Interviewer: The target is the ribonuclease P protein component from Pseudomonadota: MVNYEFNRESRLLTPGHFQSVFSKPLRFGSSHITILVSPNIDERNRLGLAIAKKRVKLAVQRNRIKRQIRESFRLNQHDLPNIDMVVMVKSGTDQLENAEIRKQLEKIWRKIIQRHNS

The starting minibinder is: HPADEPEELTPRQRRKLQRALAAMRADLEKDGVSVDEGFRLGIEGMGESDDPRARRGARKFSAHASGLLSILEEYEREAAQ

Backbone model:
């Protein structure tokens, strides 16, 4: 059974995991979204979100963007390789409709999948 | 523009990023907040703990995360030249 839940084991939970992503990251991006990627050995994908207040001022918009990222990850996680990821967004992301945020995320998921499945 | 190929950081870029991460860890430790707890609250946006130390740790993490993003945006601009 394919598991589409976003659970605690899918979260980037420790300073070690976060620090590892930032030590030698592969960077994938779009016009508004950057995802840093580091492989892991734990046979699961882990997602961390770093939506800075300086880039997206309103809390309601940060929460909306986080929900879009988590939902997109949840729906695509079974096609992703075993990686730790940190998702960050640039200024202006809060002006995008949900559909555009999702479109940009889908492009990035495809790049990550293609890079690691070849 | 290249088809969004992944980019490795230069040694200079890695050192700058690592220093920022070390500063974040040291800053969180000054308040006696568990690094893991402050980190989790800050990353997941869970800075709504009733514990004042955990809330301070989450605010510190968020500020350091903004600095990390600025560093990465600088590197993106360098790569675009």
């Amino acid at each position: 059974m394919v598991n589409y839940e976003f659970n605690r084991e899918s979260r980037l939970l420790t300073p070690g995991h976060f620090q590892s992503v930032f030590s030698k990251p592969l960077r994938f991006g779009s016009s508004h979204i950057t995802i840093l990627v580091s492989p892991n050995i734990d046979e699961r994908n882990r997602l961390g979100l770093a939506i800075a207040k300086k880039r997206v001022k309103l809390a309601v918009q940060r929460n909306r963007i986080k929900r879009q990222i988590r939902e997109s990850f949840r729906l695509n996680q079974h096609d992703l390789p075993n990686i730790d990821m940190v998702v960050m967004v640039k200024s202006g992301t809060d002006q995008l409709e949900n559909a555009e945020i999702r479109k940009q995320l889908e492009k990035i998921w495809r790049k990550i999948i293609q890079r690691h499945n070849s | 523009h290249p088809a969004d190929e992944p980019e490795e950081l230069t040694p200079r870029q890695r050192r700058k990023l690592q220093r920022a991460l070390a500063a974040m860890r040291a800053d969180l430790e000054k308040d006696g907040v568990s690094v893991d707890e402050g980190f989790r609250l800050g990353i997941e946006g869970m800075g709504e703990s009733d514990d004042p130390r955990a809330r301070r740790g989450a605010r510190k993490f968020s500020a350091h995360a903004s600095g990390l993003l600025s560093i990465l945006e600088e590197y993106e601009r360098e790569a675009a030249q």

Designer: Every structure and binding effect here is computed, not measured.

Interviewer: What does E76D do in the first round?

Designer: It performs about like the start in silico, so the start remains the baseline. Binder Asp76, in helix 3, forms salt bridges with target Arg27 and Lys90, but the start has no reliable pose to compare with.

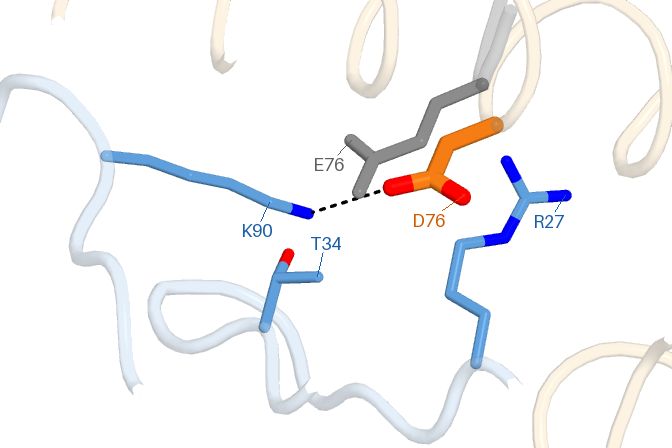
E76D with target Arg27, Thr34 and Lys90, showing the old side chain in gray, the new in orange and target residues in blue. Dashes in these pictures mark polar contacts in a single prediction; some don't hold up in repeat predictions, and the text doesn't count them.

Interviewer: And V35I+D36S+Y75L?

Designer: That underperforms in silico and is dropped. The first two edits sit in helix 2, the other in helix 3. Neither design is placed convincingly on the target, so contacts cannot explain the result.

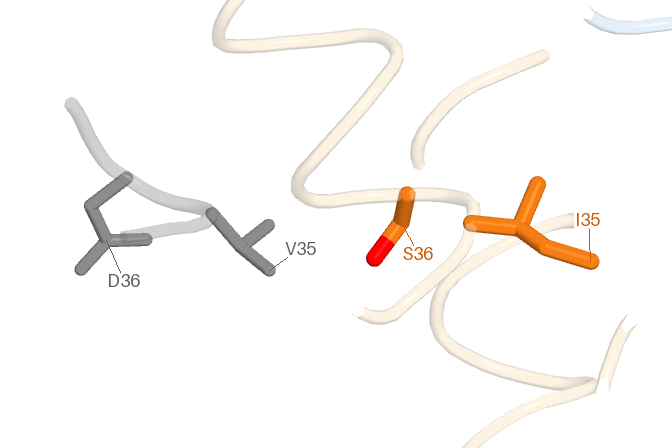
V35I+D36S, with the old binder laid onto the new pose and no target residue near enough to draw.

Interviewer: What about E5D?

Designer: It far outperforms the start in silico and becomes the baseline. A credible pose now appears, with the binder's loop residue Asp5 forming a salt bridge to target Arg115. The charge is unchanged, so the shorter side chain may position it better.

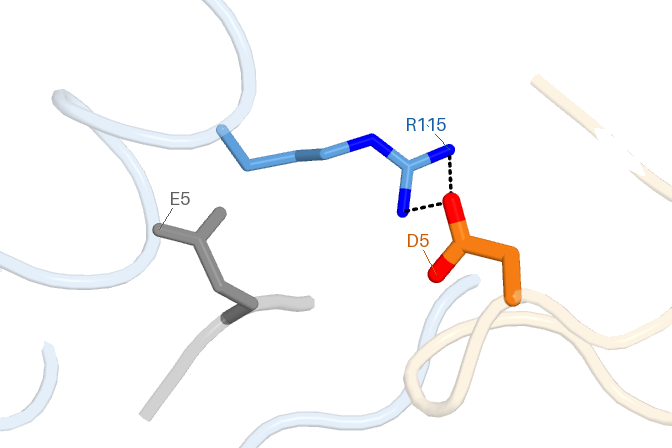
E5D with target Arg115, the old binder laid onto the new pose.

Interviewer: How does P6W+F39L+S66T fare?

Designer: It underperforms badly in silico, and the baseline stays. Before the edits, the binder's Pro6 backbone hydrogen-bonds to target Arg27, and Phe39 in helix 2 rests against target Phe18 and Gly48. Ser66 in helix 3 contacts target Lys54 and hydrogen-bonds to Arg55. Afterward the pose is uncertain, and no single edit can be blamed.

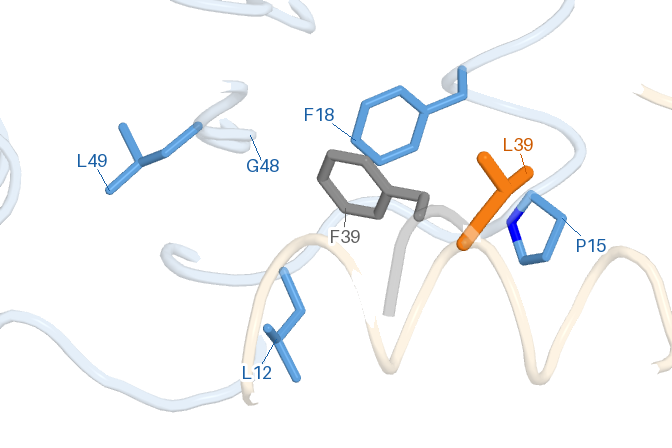
F39L with target Leu12, Pro15, Phe18, Gly48 and Leu49.

Interviewer: What happens with G42H+M46K?

Designer: The pair outperforms the baseline by a wide margin in silico, and both are kept. Binder Gly42 in helix 2 has no lasting contact, whereas His42 lies against target Ala50 and Ile51 and hydrogen-bonds to the latter's backbone. In the binder's loop, Met46 only grazes the target and Lys46 makes no stable contact. Histidine plausibly fills unused space, though its effect is not isolated.

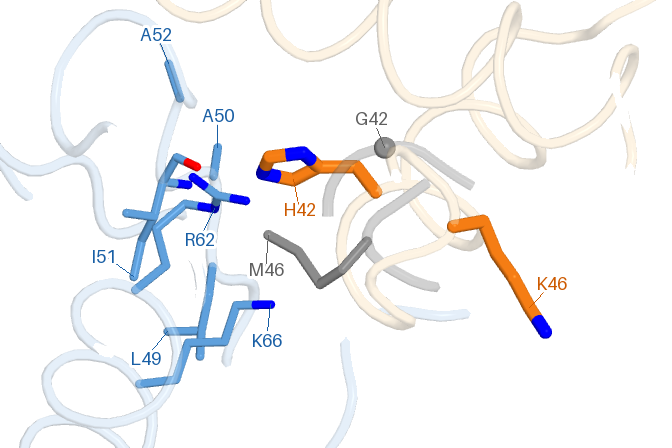
G42H+M46K with target Ala50, Ile51, Arg62 and Lys66.

Interviewer: And F39Y+E48L?

Designer: In silico it roughly ties, so neither edit is kept. Binder Tyr39 retains the contact with target Phe18 and adds a hydrogen bond to the Leu49 backbone. Leu48, in the binder's loop, gives up glutamate's salt bridge to target Lys53. Gains and losses may cancel.

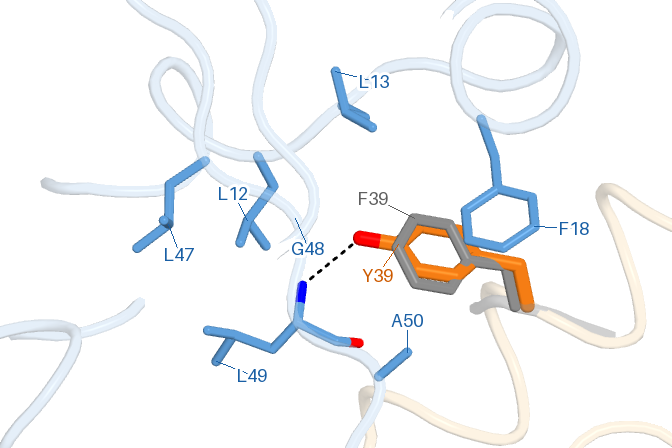
F39Y with target Phe18, Gly48 and Leu49.

Interviewer: What does E7Q do?

Designer: It underperforms in silico and is set aside. The binder's loop residue Glu7 lies along target Leu26, Arg27 and Phe28 and forms a salt bridge with Arg115. Glutamine keeps only the packing and backbone pairing with Arg27, and binder Asp5 loses its bridge too. Negative charge here seems to help anchor the loop.

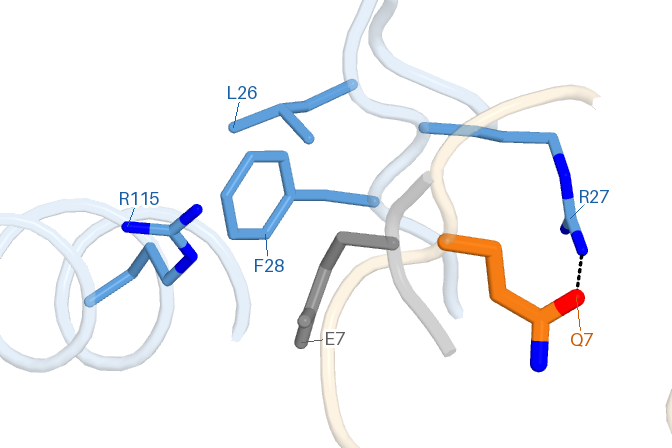
E7Q with target Leu26, Arg27, Phe28 and Arg115.

Interviewer: How about D5E+L21E+E48K?

Designer: That heavily underperforms in silico, leaving the baseline unchanged. Binder positions 5 and 48 lose their salt bridges to target Arg115 and Lys53. In helix 1, Leu21 against target Phe18 becomes a glutamate against Phe22, probably a poor setting for a charge. Any of the three could contribute.

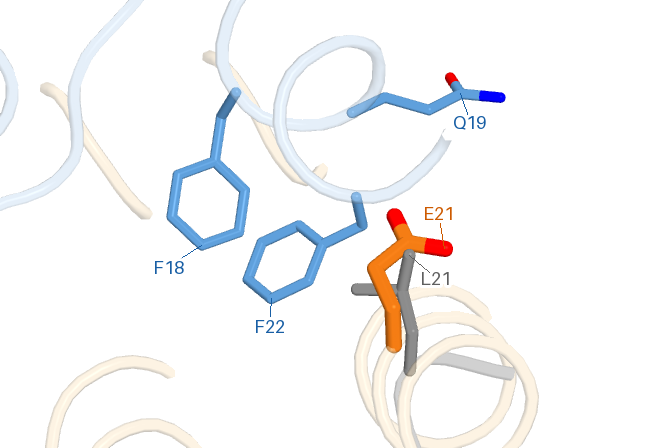
L21E with target Phe18, Gln19 and Phe22.

Interviewer: What comes of S70Y?

Designer: In silico it underperforms sharply and is discarded. Binder Ser70 in helix 3 hydrogen-bonds to target Arg55, which tyrosine merely brushes. The ring probably carries its hydroxyl too far out to replace that bond.

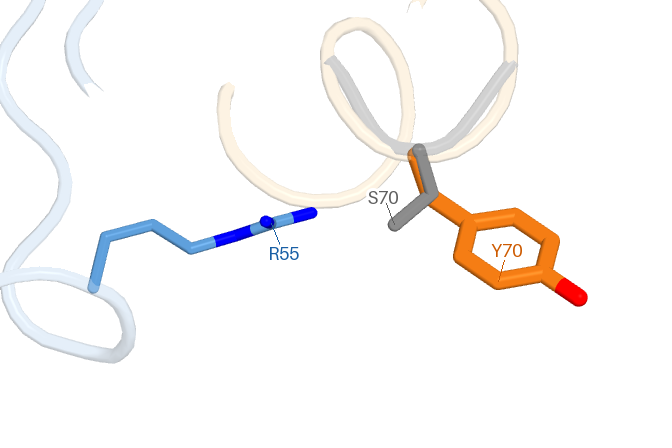
S70Y with target Arg55.

Interviewer: And D36Y+L72F?

Designer: The baseline far outperforms this pair in silico and stays. Tyrosine at binder position 36 trades a hydrogen bond to the target's Gly16 backbone for one to the Leu13 backbone. Phe72 in helix 3 keeps leucine's contacts with target Arg27 and Leu36 and adds Met88. Elsewhere, binder Arg25 loses its bond to target Gln19, so the larger rings may shift the fit.

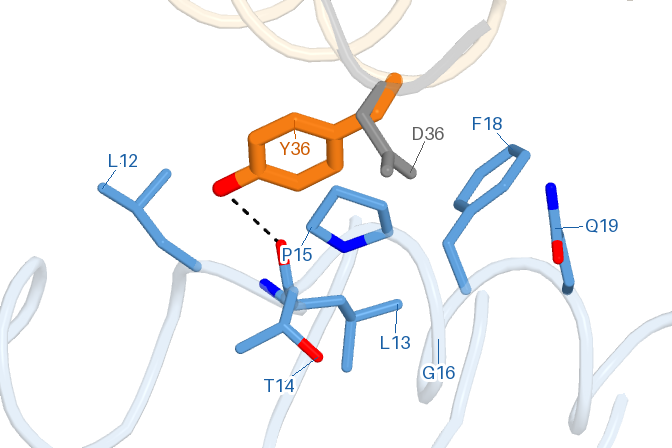
D36Y with target Leu13, Thr14, Pro15 and Gly16.

Interviewer: What about R14Q+I43E+L68I?

Designer: It greatly outperforms the baseline in silico, and all three carry forward. In helix 1, binder Arg14 hardly reaches the target, while Gln14 hydrogen-bonds to the backbone of target Phe22 and Ser23. Glu43 in helix 2 keeps isoleucine's backbone bond to target Lys66, adding a salt bridge to Arg11 and a hydrogen bond to the Leu49 backbone. Ile68 in helix 3 still meets target Phe22 and also reaches Met88. Each looks helpful, but the credit cannot be divided.

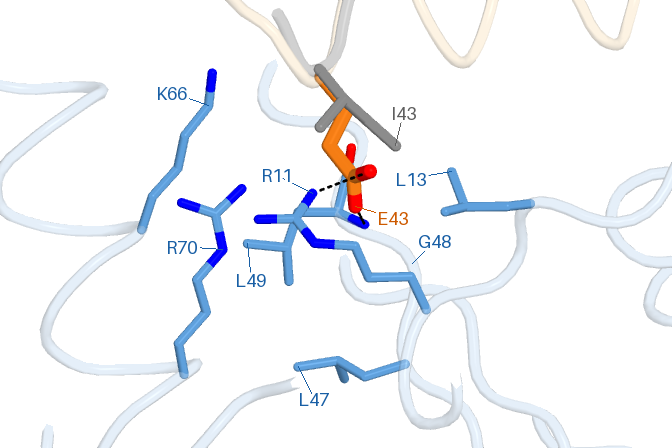
I43E with target Arg11, Leu49 and Lys66.

Interviewer: How does S70F compare?

Designer: It underperforms in silico, so serine stays. Binder Phe70 cannot make serine's hydrogen bond and only skims target Arg55. As with tyrosine, this suggests the site suits a small polar side chain.

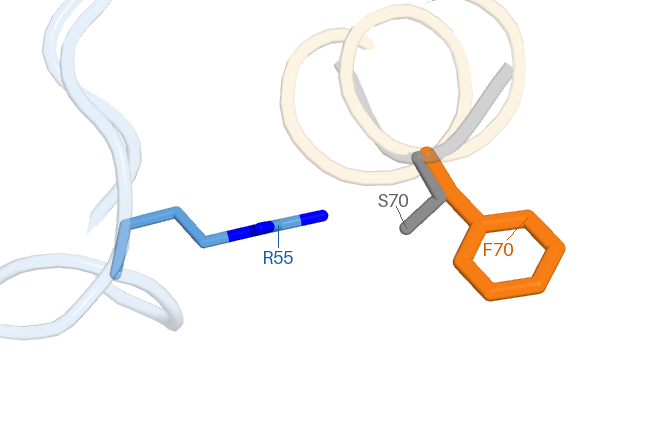
S70F with target Arg55.

Interviewer: And the round with Q14H+L17A+Y75S?

Designer: That variant underperforms severely in silico and is dropped. Binder His14 preserves glutamine's hydrogen bonds, but Ala17 in helix 1 loses leucine's packing against target Phe22, and Ser75 loses a faint contact with target Arg27. The missing leucine is a likely cause, though not an isolated one.

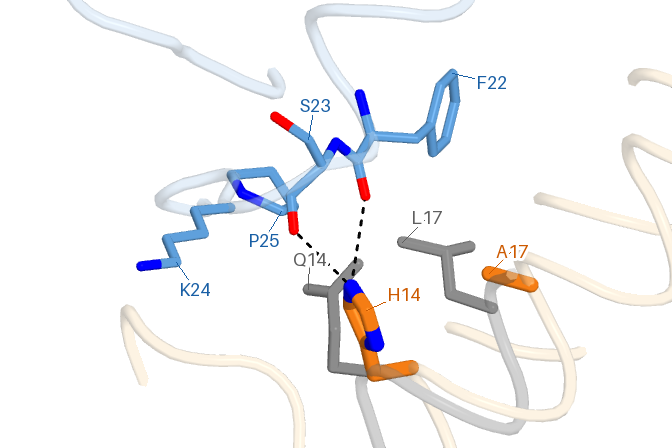
Q14H+L17A with target Phe22, Ser23, Lys24 and Pro25.

Interviewer: What does R40M+I68E do?

Designer: In silico it drastically underperforms, and the baseline holds. Beforehand, binder Arg40 in helix 2 leans on target Leu13, and binder Ile68 on target Phe22 and Met88. The variant has no dependable pose. A charge in that hydrophobic patch could be costly, although R40M may also matter.

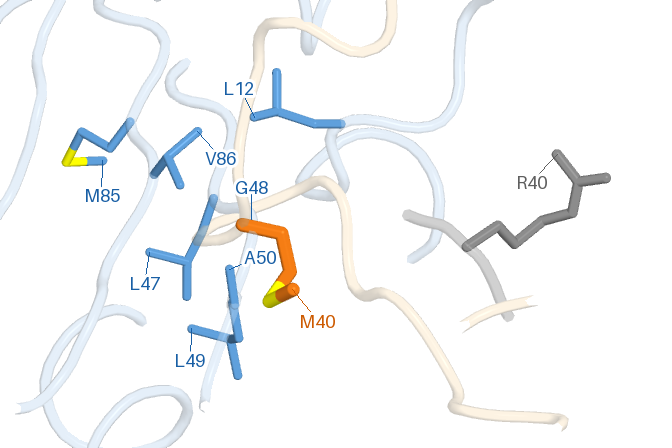
R40M, laid onto the earlier design's pose, with target Leu12, Leu47, Gly48 and Leu49.

Interviewer: What about E7M+S62I?

Designer: It underperforms by a large margin in silico and is not kept. Binder Met7, like glutamine earlier, holds target Arg27 but loses Leu26, Phe28 and the Arg115 bridge. Ile62 in helix 3 exchanges serine's hydrogen bond to the target's Lys53 backbone for packing on Ala50, Ile51 and Ala52. The new packing apparently fails to offset those losses.

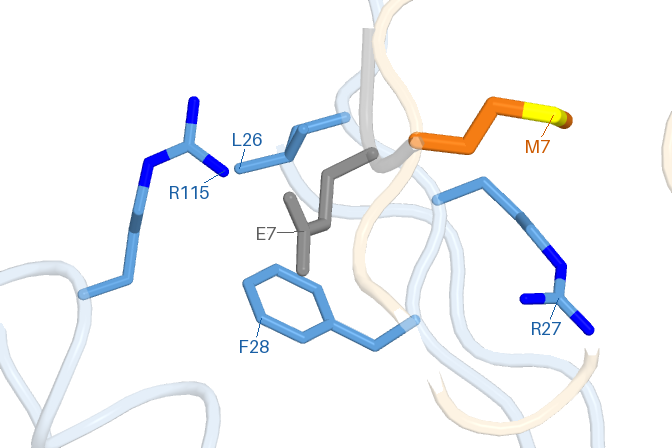
E7M with target Leu26, Arg27, Phe28 and Arg115.

Interviewer: And E73D?

Designer: It underperforms in silico, so glutamate remains. Binder Glu73 in helix 3 forms a salt bridge with target Arg55 while resting against Lys90. Aspartate bridges to Lys90 instead, perhaps because it is too short to reach Arg55.

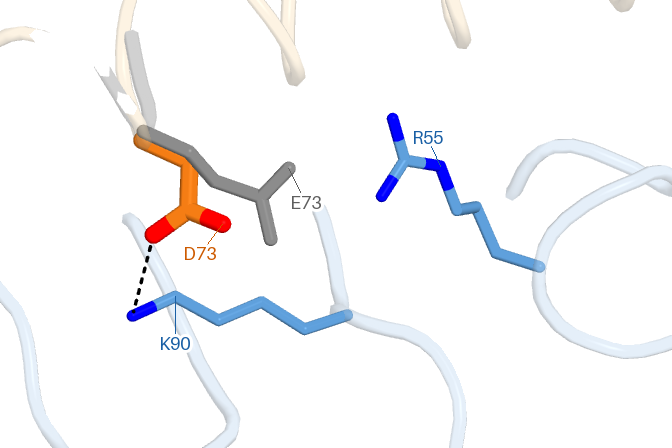
E73D with target Arg55 and Lys90.

Interviewer: Which design ranks best overall?

Designer: The one carrying E5D+R14Q+G42H+I43E+M46K+L68I, which far outperforms the start in silico and has a confidently predicted interface: HPADDPEELTPRQQRKLQRALAAMRADLEKDGVSVDEGFRLHEEGKGESDDPRARRGARKFSAHASGILSILEEYEREAAQ

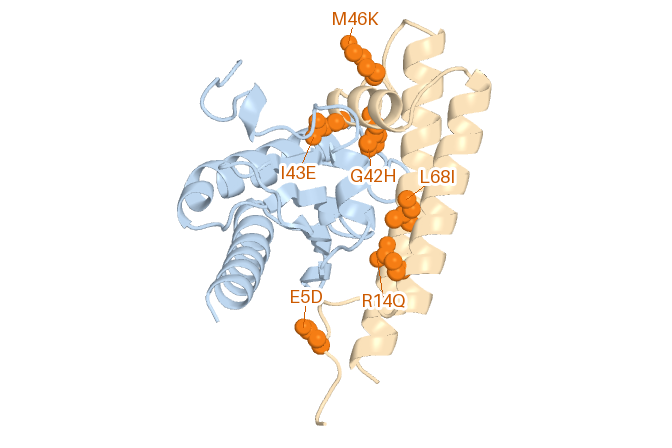
The final complex, with the target pale blue, the binder pale orange and side chains that differ from the start as orange spheres.

Interviewer: What does this target want from a binder?

Designer: The predictions favor acidic side chains facing its arginines: binder Asp5 and Glu7 at target Arg115, Glu43 at target Arg11, and Glu73 at target Arg55. Length matters, with aspartate preferred at 5 and glutamate at 73.

They also favor a hydrophobic center, with binder Leu17, Leu21 and Ile68 on target Phe22, and binder Phe39 on target Phe18. Around it, binder Gln14, Asp36, His42 and Ser62 hydrogen-bond to the target's backbone. Support for both groups comes from combined edits, so individual preferences are less certain.

Binder position 70 does best small and polar. The predictions argue against aromatic rings there, against neutralizing Glu7 and, more tentatively, against charges at 21 or 68.